Interviewer: This site on a DUF6968 domain-containing protein from Pseudomonadota mixes greasy side chains with backbone groups and an acidic loop. A binder has to cover the former without leaving the latter short of hydrogen-bond partners.

The target is: MAVGQLNQNWIAQRTLLAMDADGREFALTFGVGAPYETGTGECACAVLLDGLERAPHVLFGVDTWQALQLGVQFAIHMLQGFVAQGGQLLWPQEREPMAISELIPAMLPPLAR

The starting nanobody is: EVQLVESGGGLVQTGGSLRLSCTASGSISSFYTMGWYRQVPGTQYELVAGIYIDGRIHYEDSVKGRFTISRDNAKNTLYLQMNSLKPEDTGMYYCAGQSFTQPTRSWGQGTQVTVSS

Modelled complex:
Amino acid sequence: MAVGQLNQNWIAQRTLLAMDADGREFALTFGVGAPYETGTGECACAVLLDGLERAPHVLFGVDTWQALQLGVQFAIHMLQGFVAQGGQLLWPQEREPMAISELIPAMLPPLAR
Amino acid sequence: EVQLVESGGGLVQTGGSLRLSCTASGSISSFYTMGWYRQVPGTQYELVAGIYIDGRIHYEDSVKGRFTISRDNAKNTLYLQMNSLKPEDTGMYYCAGQSFTQPTRSWGQGTQVTVSS
């Protein structure tokens, strides 16, 4: 099924330098669009994975919060898969290796009280 | 690839009940979301009931209290119990599932539900 206006409403994205197991370097841009209601009773979030996938993925959740959470987790899941297959992710300017844990903040400390 | 096959449709009088089944050729646990959709020919598909990754369920307003979706991983089957059926419930009912490994939803071929006055 078609989604609305893809590629116009990315609300967050990041570009990394990727190197595959064969040593090929390429720009890898990942991100998420604004989660939305489909009009058929579903909630969706588009996921950008330029460099890994030819077209955005669309994830579905019970509400827009869940759809957004799934979109972010799916993007990270795909990056993890790339690394597991022998790929490397690099900070573009420094060209230093980046661990996937650097994309997700550590668990926030418990609030006082 | 996982194939989905619906069954349990048929002709029933207003007020009657039907139970739809959707059986997968592979494991339905591979789908992070599954649902039942319905369509009258020439119209857009509508979600009737869906089960999501955390087990939460969403029903279309017109079927709340009358329909129950359930999933039995041991039997590899998704169900839709349809009670208190009305003529406006008539349509082709489809089972569908989405996995993280495929960009598009897997759909069954559909089962006809016809509710007579």
């Amino acid at each position: 099924m078609a989604v609305g206006q893809l590629n116009q409403n990315w609300i967050a994205q990041r570009t990394l330098l990727a190197m595959d197991a064969d040593g090929r370097e390429f720009a890898l841009t990942f991100g998420v669009g604004a989660p939305y209601e489909t009009g058929t009773g579903e909630c969706a979030c588009a996921v950008l994975l330029d460099g890994l996938e030819r077209a955005p993925h669309v994830l579905f959740g019970v509400d827009t919060w869940q759809a957004l959470q799934l979109g972010v987790q799916f993007a990270i899941h795909m990056l993890q898969g790339f690394v597991a297959q022998g790929g490397q992710l690099l900070w573009p300017q420094e060209r230093e290796p980046m661990a996937i844990s650097e994309l997700i903040p550590a668990m926030l400390p418990p609030l006082a009280r | 690839e996982v194939q989905l096959v619906e069954s349990g449709g048929g002709l029933v009088q207003t007020g009657g009940s039907l139970r739809l089944s959707c059986t997968a050729s592979g494991s339905i646990s591979s789908f992070y979301t599954m649902g039942w959709y319905r369509q009258v020919p020439g119209t857009q598909y509508e979600l009737v009931a869906g089960i999501y990754i955390d087990g939460r369920i969403h029903y279309e307003d017109s079927v709340k209290g009358r329909f129950t979706i359930s999933r039995d991983n041991a039997k590899n089957t998704l169900y839709l119990q349809m009670n208190s059926l009305k003529p406006e419930d008539t349509g082709m009912y489809y089972c569908a599932g989405q996995s993280f490994t495929q960009p598009t939803r897997s759909w069954g071929q559909g089962t006809q539900v016809t509710v007579s006055s």

How do they meet?

Designer: Numbering sequentially along each chain, the binder's CDR1 and CDR3 face target L59 and L70, CDR2 lies by target V62 and Q66, and the framework meets the loop bearing target E42. All structures and binding effects here come from computation rather than measurement.

Interviewer: Call the best design so far the baseline. The first round changes the binder's Y to D at position 52, R to Y at 56 and F to I at 100. Where does it land?

Designer: Below the baseline, as predicted. Binder D52 trades packing on target F60, G61 and V62 for a hydrogen bond to Q66. Binder I100 keeps target F74 but loses L59 and L70, and the pose shifts. Lost aromatic coverage is a plausible cause.

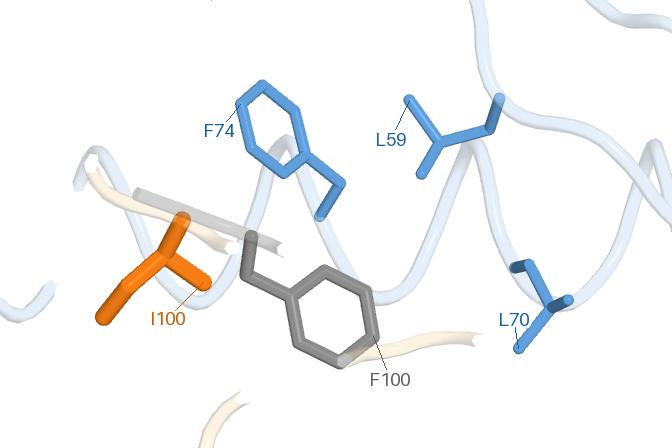
F to I at position 100 beside target L59, L70 and F74, with the old side chain gray, the new one orange and the target blue. Throughout, dashed lines are the polar contacts of just the one model drawn; a bond that most other predictions lack is treated as absent in the text.

Interviewer: Do T to N at position 33, Y to F at 52 and H to K at 58 strengthen binding?

Designer: Yes, predicted binding improves, and all three enter the baseline. Binder N33 and K58 hydrogen-bond to the backbone of target F60 and G41, respectively, where their predecessors made little contact. Binder F52 still covers target G61 and V62. Binder Y32 loses its backbone bond, but Q98 gains bonds to the target backbone at V58 and F60. Better backbone pairing may explain the gain, though no single change can take credit.

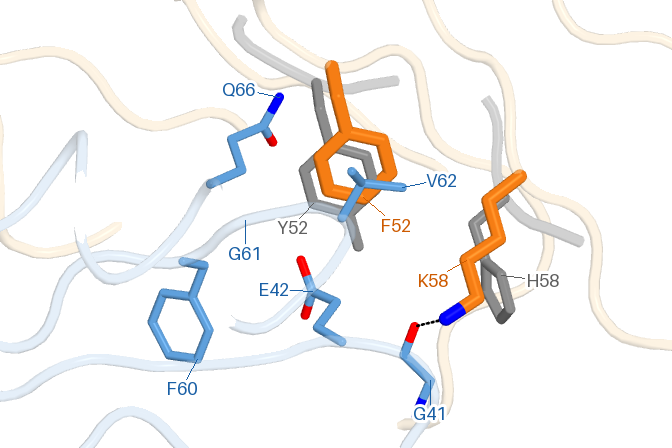
Y to F at position 52 and H to K at 58, near target G41, F60, G61 and V62.

Interviewer: What would you expect from K to V at position 58, F to I at 100 and R to I at 105?

Designer: Probably much weaker binding, with no reliable pose. In the baseline, binder K58 bonds to target G41, F100 rests against the target helix, and R105 forms a salt bridge with target E42. Branched hydrocarbons cannot replace either polar link, which may contribute.

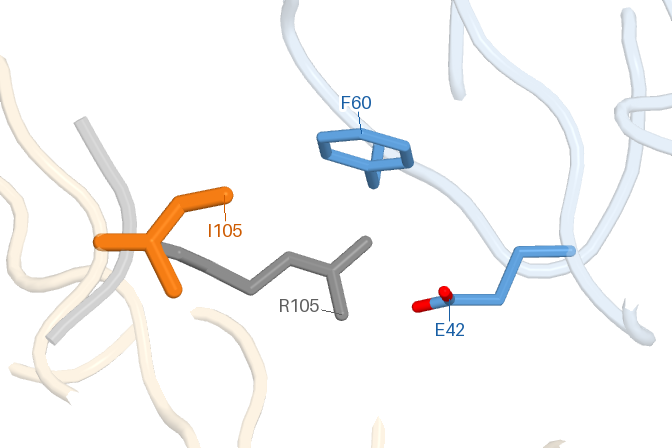
R to I at position 105, laid onto the earlier pose beside target E42 and F60.

Interviewer: Where does a variant with I to L at position 53, K to Y at 58 and R to S at 105 land?

Designer: Far below the baseline in the predictions, and its placement is uncertain. Binder R105 both pairs with target E42 and lies against target F60. Serine lacks the charge and the length for that, although the other changes could matter too.

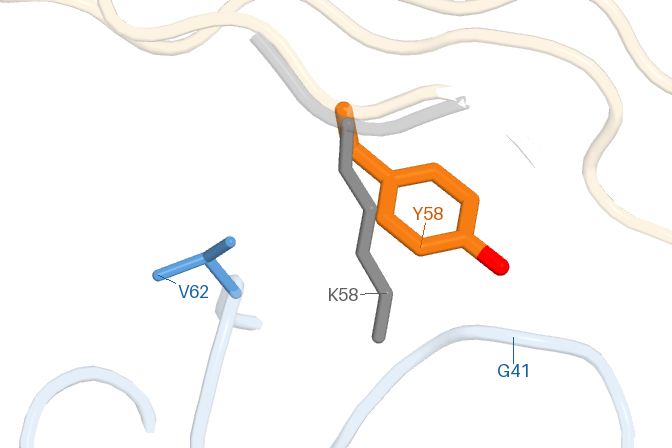
K to Y at position 58, overlaid on the earlier pose near target G41 and V62.

Interviewer: Do F to S at position 52, R to P at 56 and R to K at 105 strengthen binding?

Designer: No, computed binding gets much weaker, even though binder K105 keeps arginine's contacts. Binder S52 swaps packing on target G61 and V62 for a bond to Q66, binder P56 loses a salt bridge to target D63, and binder I53 leaves target Q66. That points toward CDR2, where proline may also restrict the backbone.

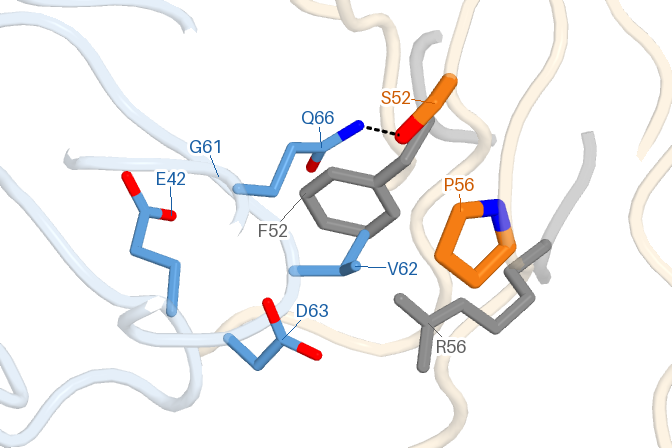
F to S at position 52 and R to P at 56, with target G61, V62, D63 and Q66.

Interviewer: What should D to E at position 54, F to Y at 100 and R to T at 105 do?

Designer: They are expected to weaken binding greatly, and no dependable pose emerges. The first two look mild, yet alter side chains touching the target helix. Threonine also removes the charge facing target E42. I cannot separate these effects.

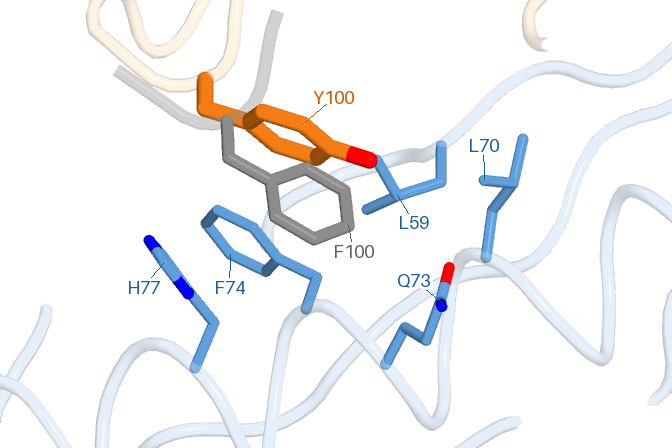
F to Y at position 100, with target L70, Q73, F74 and H77.

Interviewer: Where do N to K at position 33, F to S at 52 and D to G at 54 leave the design?

Designer: Far below the baseline, by prediction, with its docking unresolved. The replaced residues contact the target's F60 backbone, G61 and V62, and Q66, so disturbing those neighboring holds together may be too much.

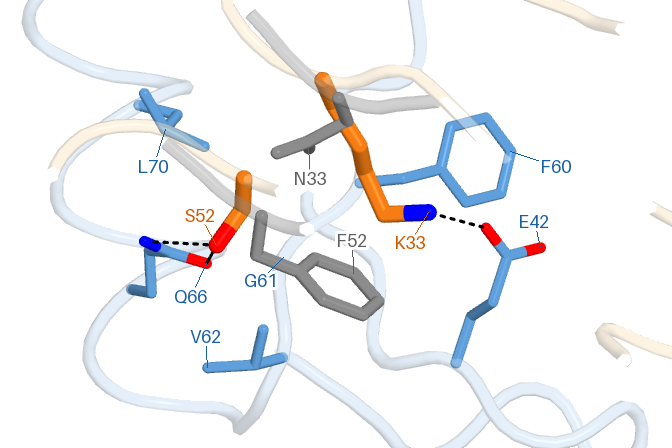
N to K at position 33 and F to S at 52, near target F60, G61 and V62.

Interviewer: Does Y to L at position 32, alone, strengthen binding?

Designer: Yes, modelled binding strengthens, and L32 joins the baseline. In CDR1, tyrosine touches target L59 and L70, while leucine touches only L70. Binder F100 also loses target L70. Leucine suits a greasy surface, but these contacts do not explain the gain.

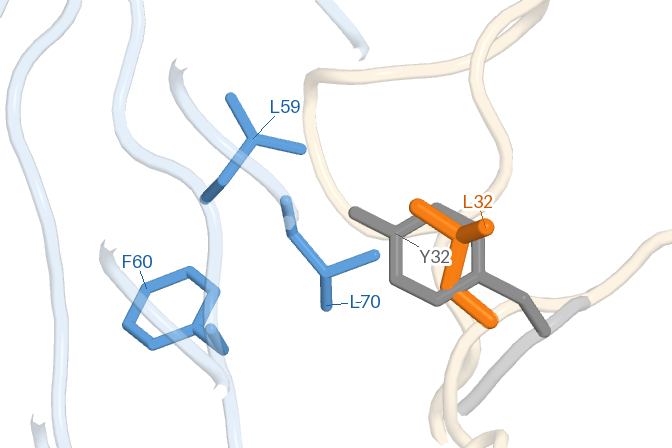
Y to L at position 32, beside target L59, F60 and L70.

Interviewer: What would you expect T to M at position 101 to do, if anything?

Designer: Probably nothing: the prediction is about the same, so threonine stays. Neither side chain at this CDR3 position makes lasting contact with the target, which likely explains the indifference.

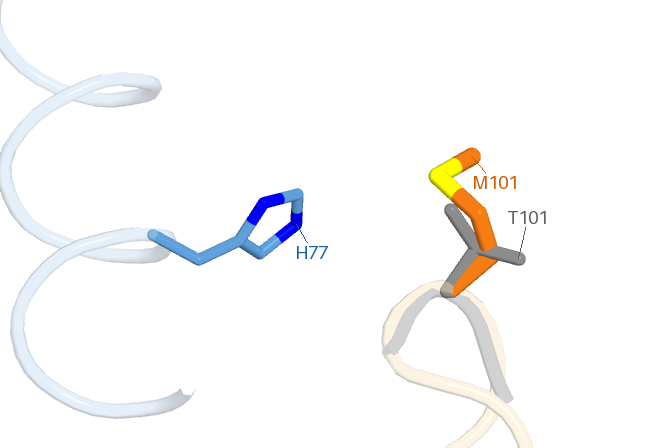
T to M at position 101, with target H77.

Interviewer: Where does L to F at position 32 land?

Designer: On par with the baseline in predicted binding, so leucine stays. Both rest on target L70. Binder L47 gains contact with target E42, and binder F100 with target L70, without evident benefit.

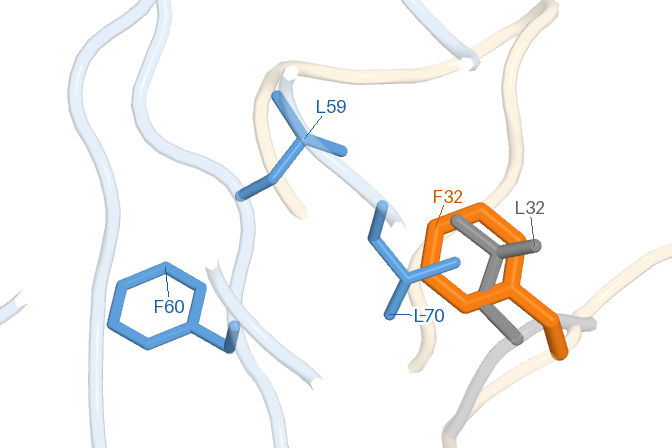
L to F at position 32, beside target L59, F60 and L70.

Interviewer: Do D to Y at position 54, K to Q at 58 and P to I at 103 strengthen binding?

Designer: No, predicted binding falls sharply. Binder Y54 only grazes target Q66, losing the hydrogen bond. In CDR3, I103 keeps target H57 but loses F74, and binder R56 loses its salt bridge to target D63. Binder Q58 preserves lysine's contacts, so I suspect those other losses, or a loop made looser without proline.

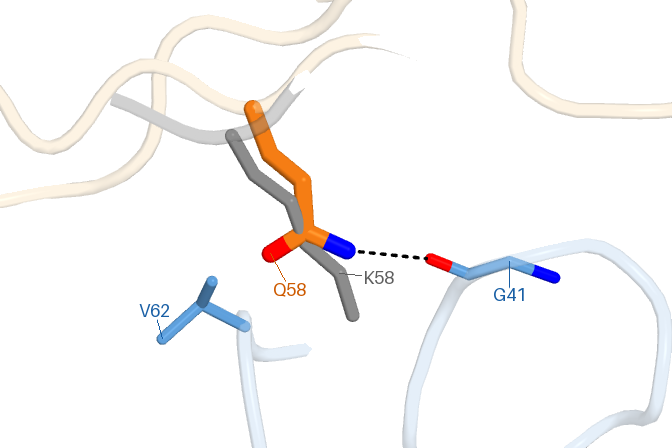
K to Q at position 58, with target G41 and V62.

Interviewer: What do you expect of D to L at position 54, F to A at 100 and R to F at 105?

Designer: Much weaker binding is expected, and the complex has no trustworthy arrangement. Alanine is presumably too small to span target L59, Q73, F74 and H77, while the other new side chains cannot supply the polar links to target Q66 and E42.

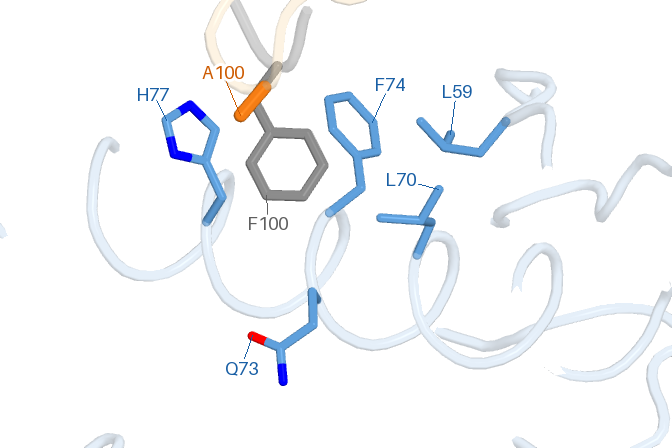
F to A at position 100, placed on the earlier pose against target L59, Q73, F74 and H77.

Interviewer: Where does the round with N to D at position 33, F to Y at 100 and T to D at 101 land?

Designer: Far below the baseline, computationally, with no clear pose to interpret. Aspartate lacks asparagine's side-chain hydrogen-bond donor, which could matter at the backbone of target F60. Added negative charge may also suit this acidic site poorly.

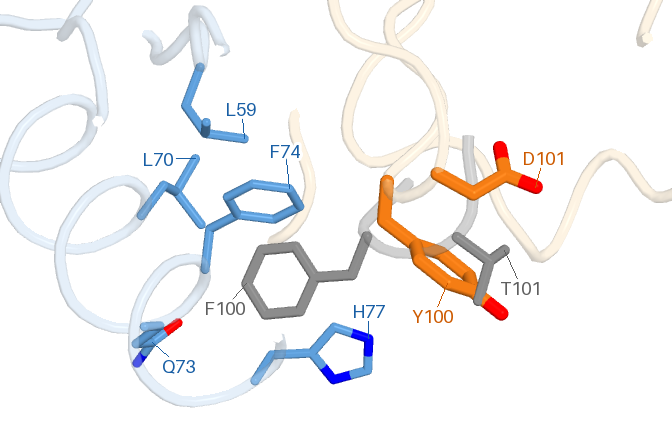
F to Y at position 100 and T to D at 101, near target Q73, F74 and H77.

Interviewer: Do I to Y at position 53, D to G at 54 and R to I at 56 strengthen binding?

Designer: Yes, computed binding is stronger, and all three carry forward. Binder Y53 keeps contact with target L70 and makes a backbone hydrogen bond to target Q66, while G54 gives up aspartate's bond there. Binder I56 stays on target V62 without the salt bridge to D63, and framework Y45 gains target T40. Glycine may let CDR2 settle differently, but the gain belongs to the set.

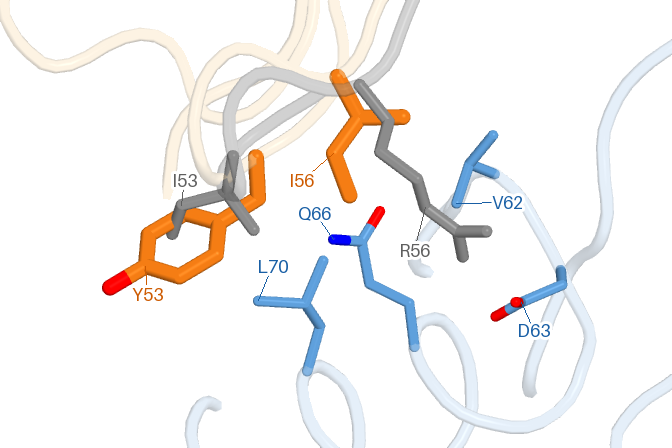
I to Y at position 53 and R to I at 56, with target V62, D63, Q66 and L70.

Interviewer: What would Y to Q at position 53, F to W at 100 and R to F at 105 do?

Designer: Probably weaken binding a great deal, the prediction says. Binder Q53 keeps tyrosine's contacts and adds a bond to target Q66, while binder W100 exchanges target L59 for L70. Binder F105 still lies on target F60 but cannot pair with E42. That lost salt bridge is my main suspect, though it is not isolated.

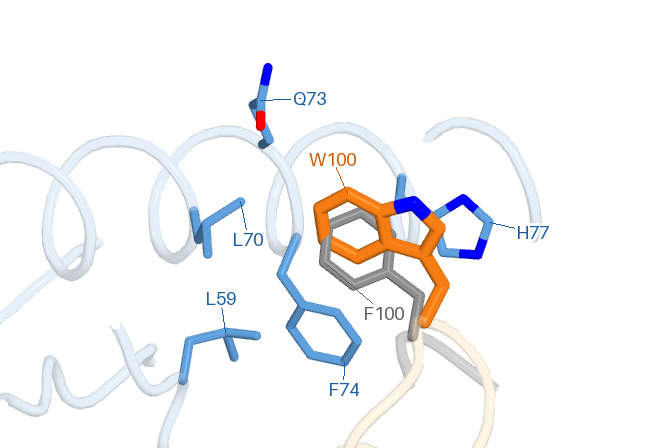
F to W at position 100, among target L59, L70, Q73, F74 and H77.

Interviewer: Where do F to S at position 52, K to M at 58 and F to Q at 100 land?

Designer: Far below the baseline in predicted binding, with no convincing placement. Polar groups replace rings that cover target V62 and F74, and methionine cannot donate lysine's hydrogen bond to target G41. Any of these could contribute.

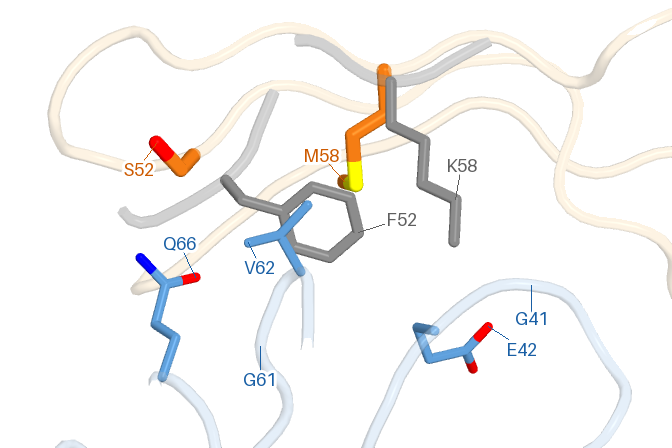
F to S at position 52 and K to M at 58, superimposed on the earlier pose near target G41, E42, G61 and V62.

Interviewer: Which design is best overall?

Designer: The one carrying L32, N33, F52, Y53, G54, I56 and K58. It is predicted to bind far better than the start, with a confidently modelled interface.

Its sequence is: EVQLVESGGGLVQTGGSLRLSCTASGSISSFLNMGWYRQVPGTQYELVAGIFYGGIIKYEDSVKGRFTISRDNAKNTLYLQMNSLKPEDTGMYYCAGQSFTQPTRSWGQGTQVTVSS

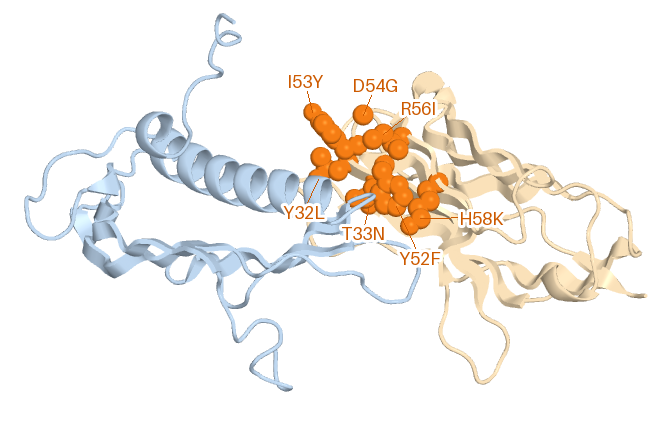
The whole final complex, target pale blue and binder pale orange, with side chains that differ from the start as orange spheres.

Interviewer: What does this target want from a binder?

Designer: The predictions favor hydrogen-bond partners for its backbone: binder amides N33 and Q98 along the target strand, binder K58 at target G41, and the main chain of framework L47 at target T40. They also favor a long, positive side chain at binder position 105, facing target E42.

Around those links, they favor hydrophobic cover: binder F52 and I56 over target V62, binder Y53 on target L70, binder F100 across target L59 and the helix, and binder P103 on target H57 and F74. On the binder, position 32 does better with leucine than tyrosine, and phenylalanine matches leucine. The charges at 54 and 56 are dispensable in the combination Y53, G54 and I56.

The predictions argue against small polar residues at binder position 52, replacing F100, or removing the charge at 105. Each of those comes only alongside other changes, so these cautions rest on recurring patterns rather than isolated effects.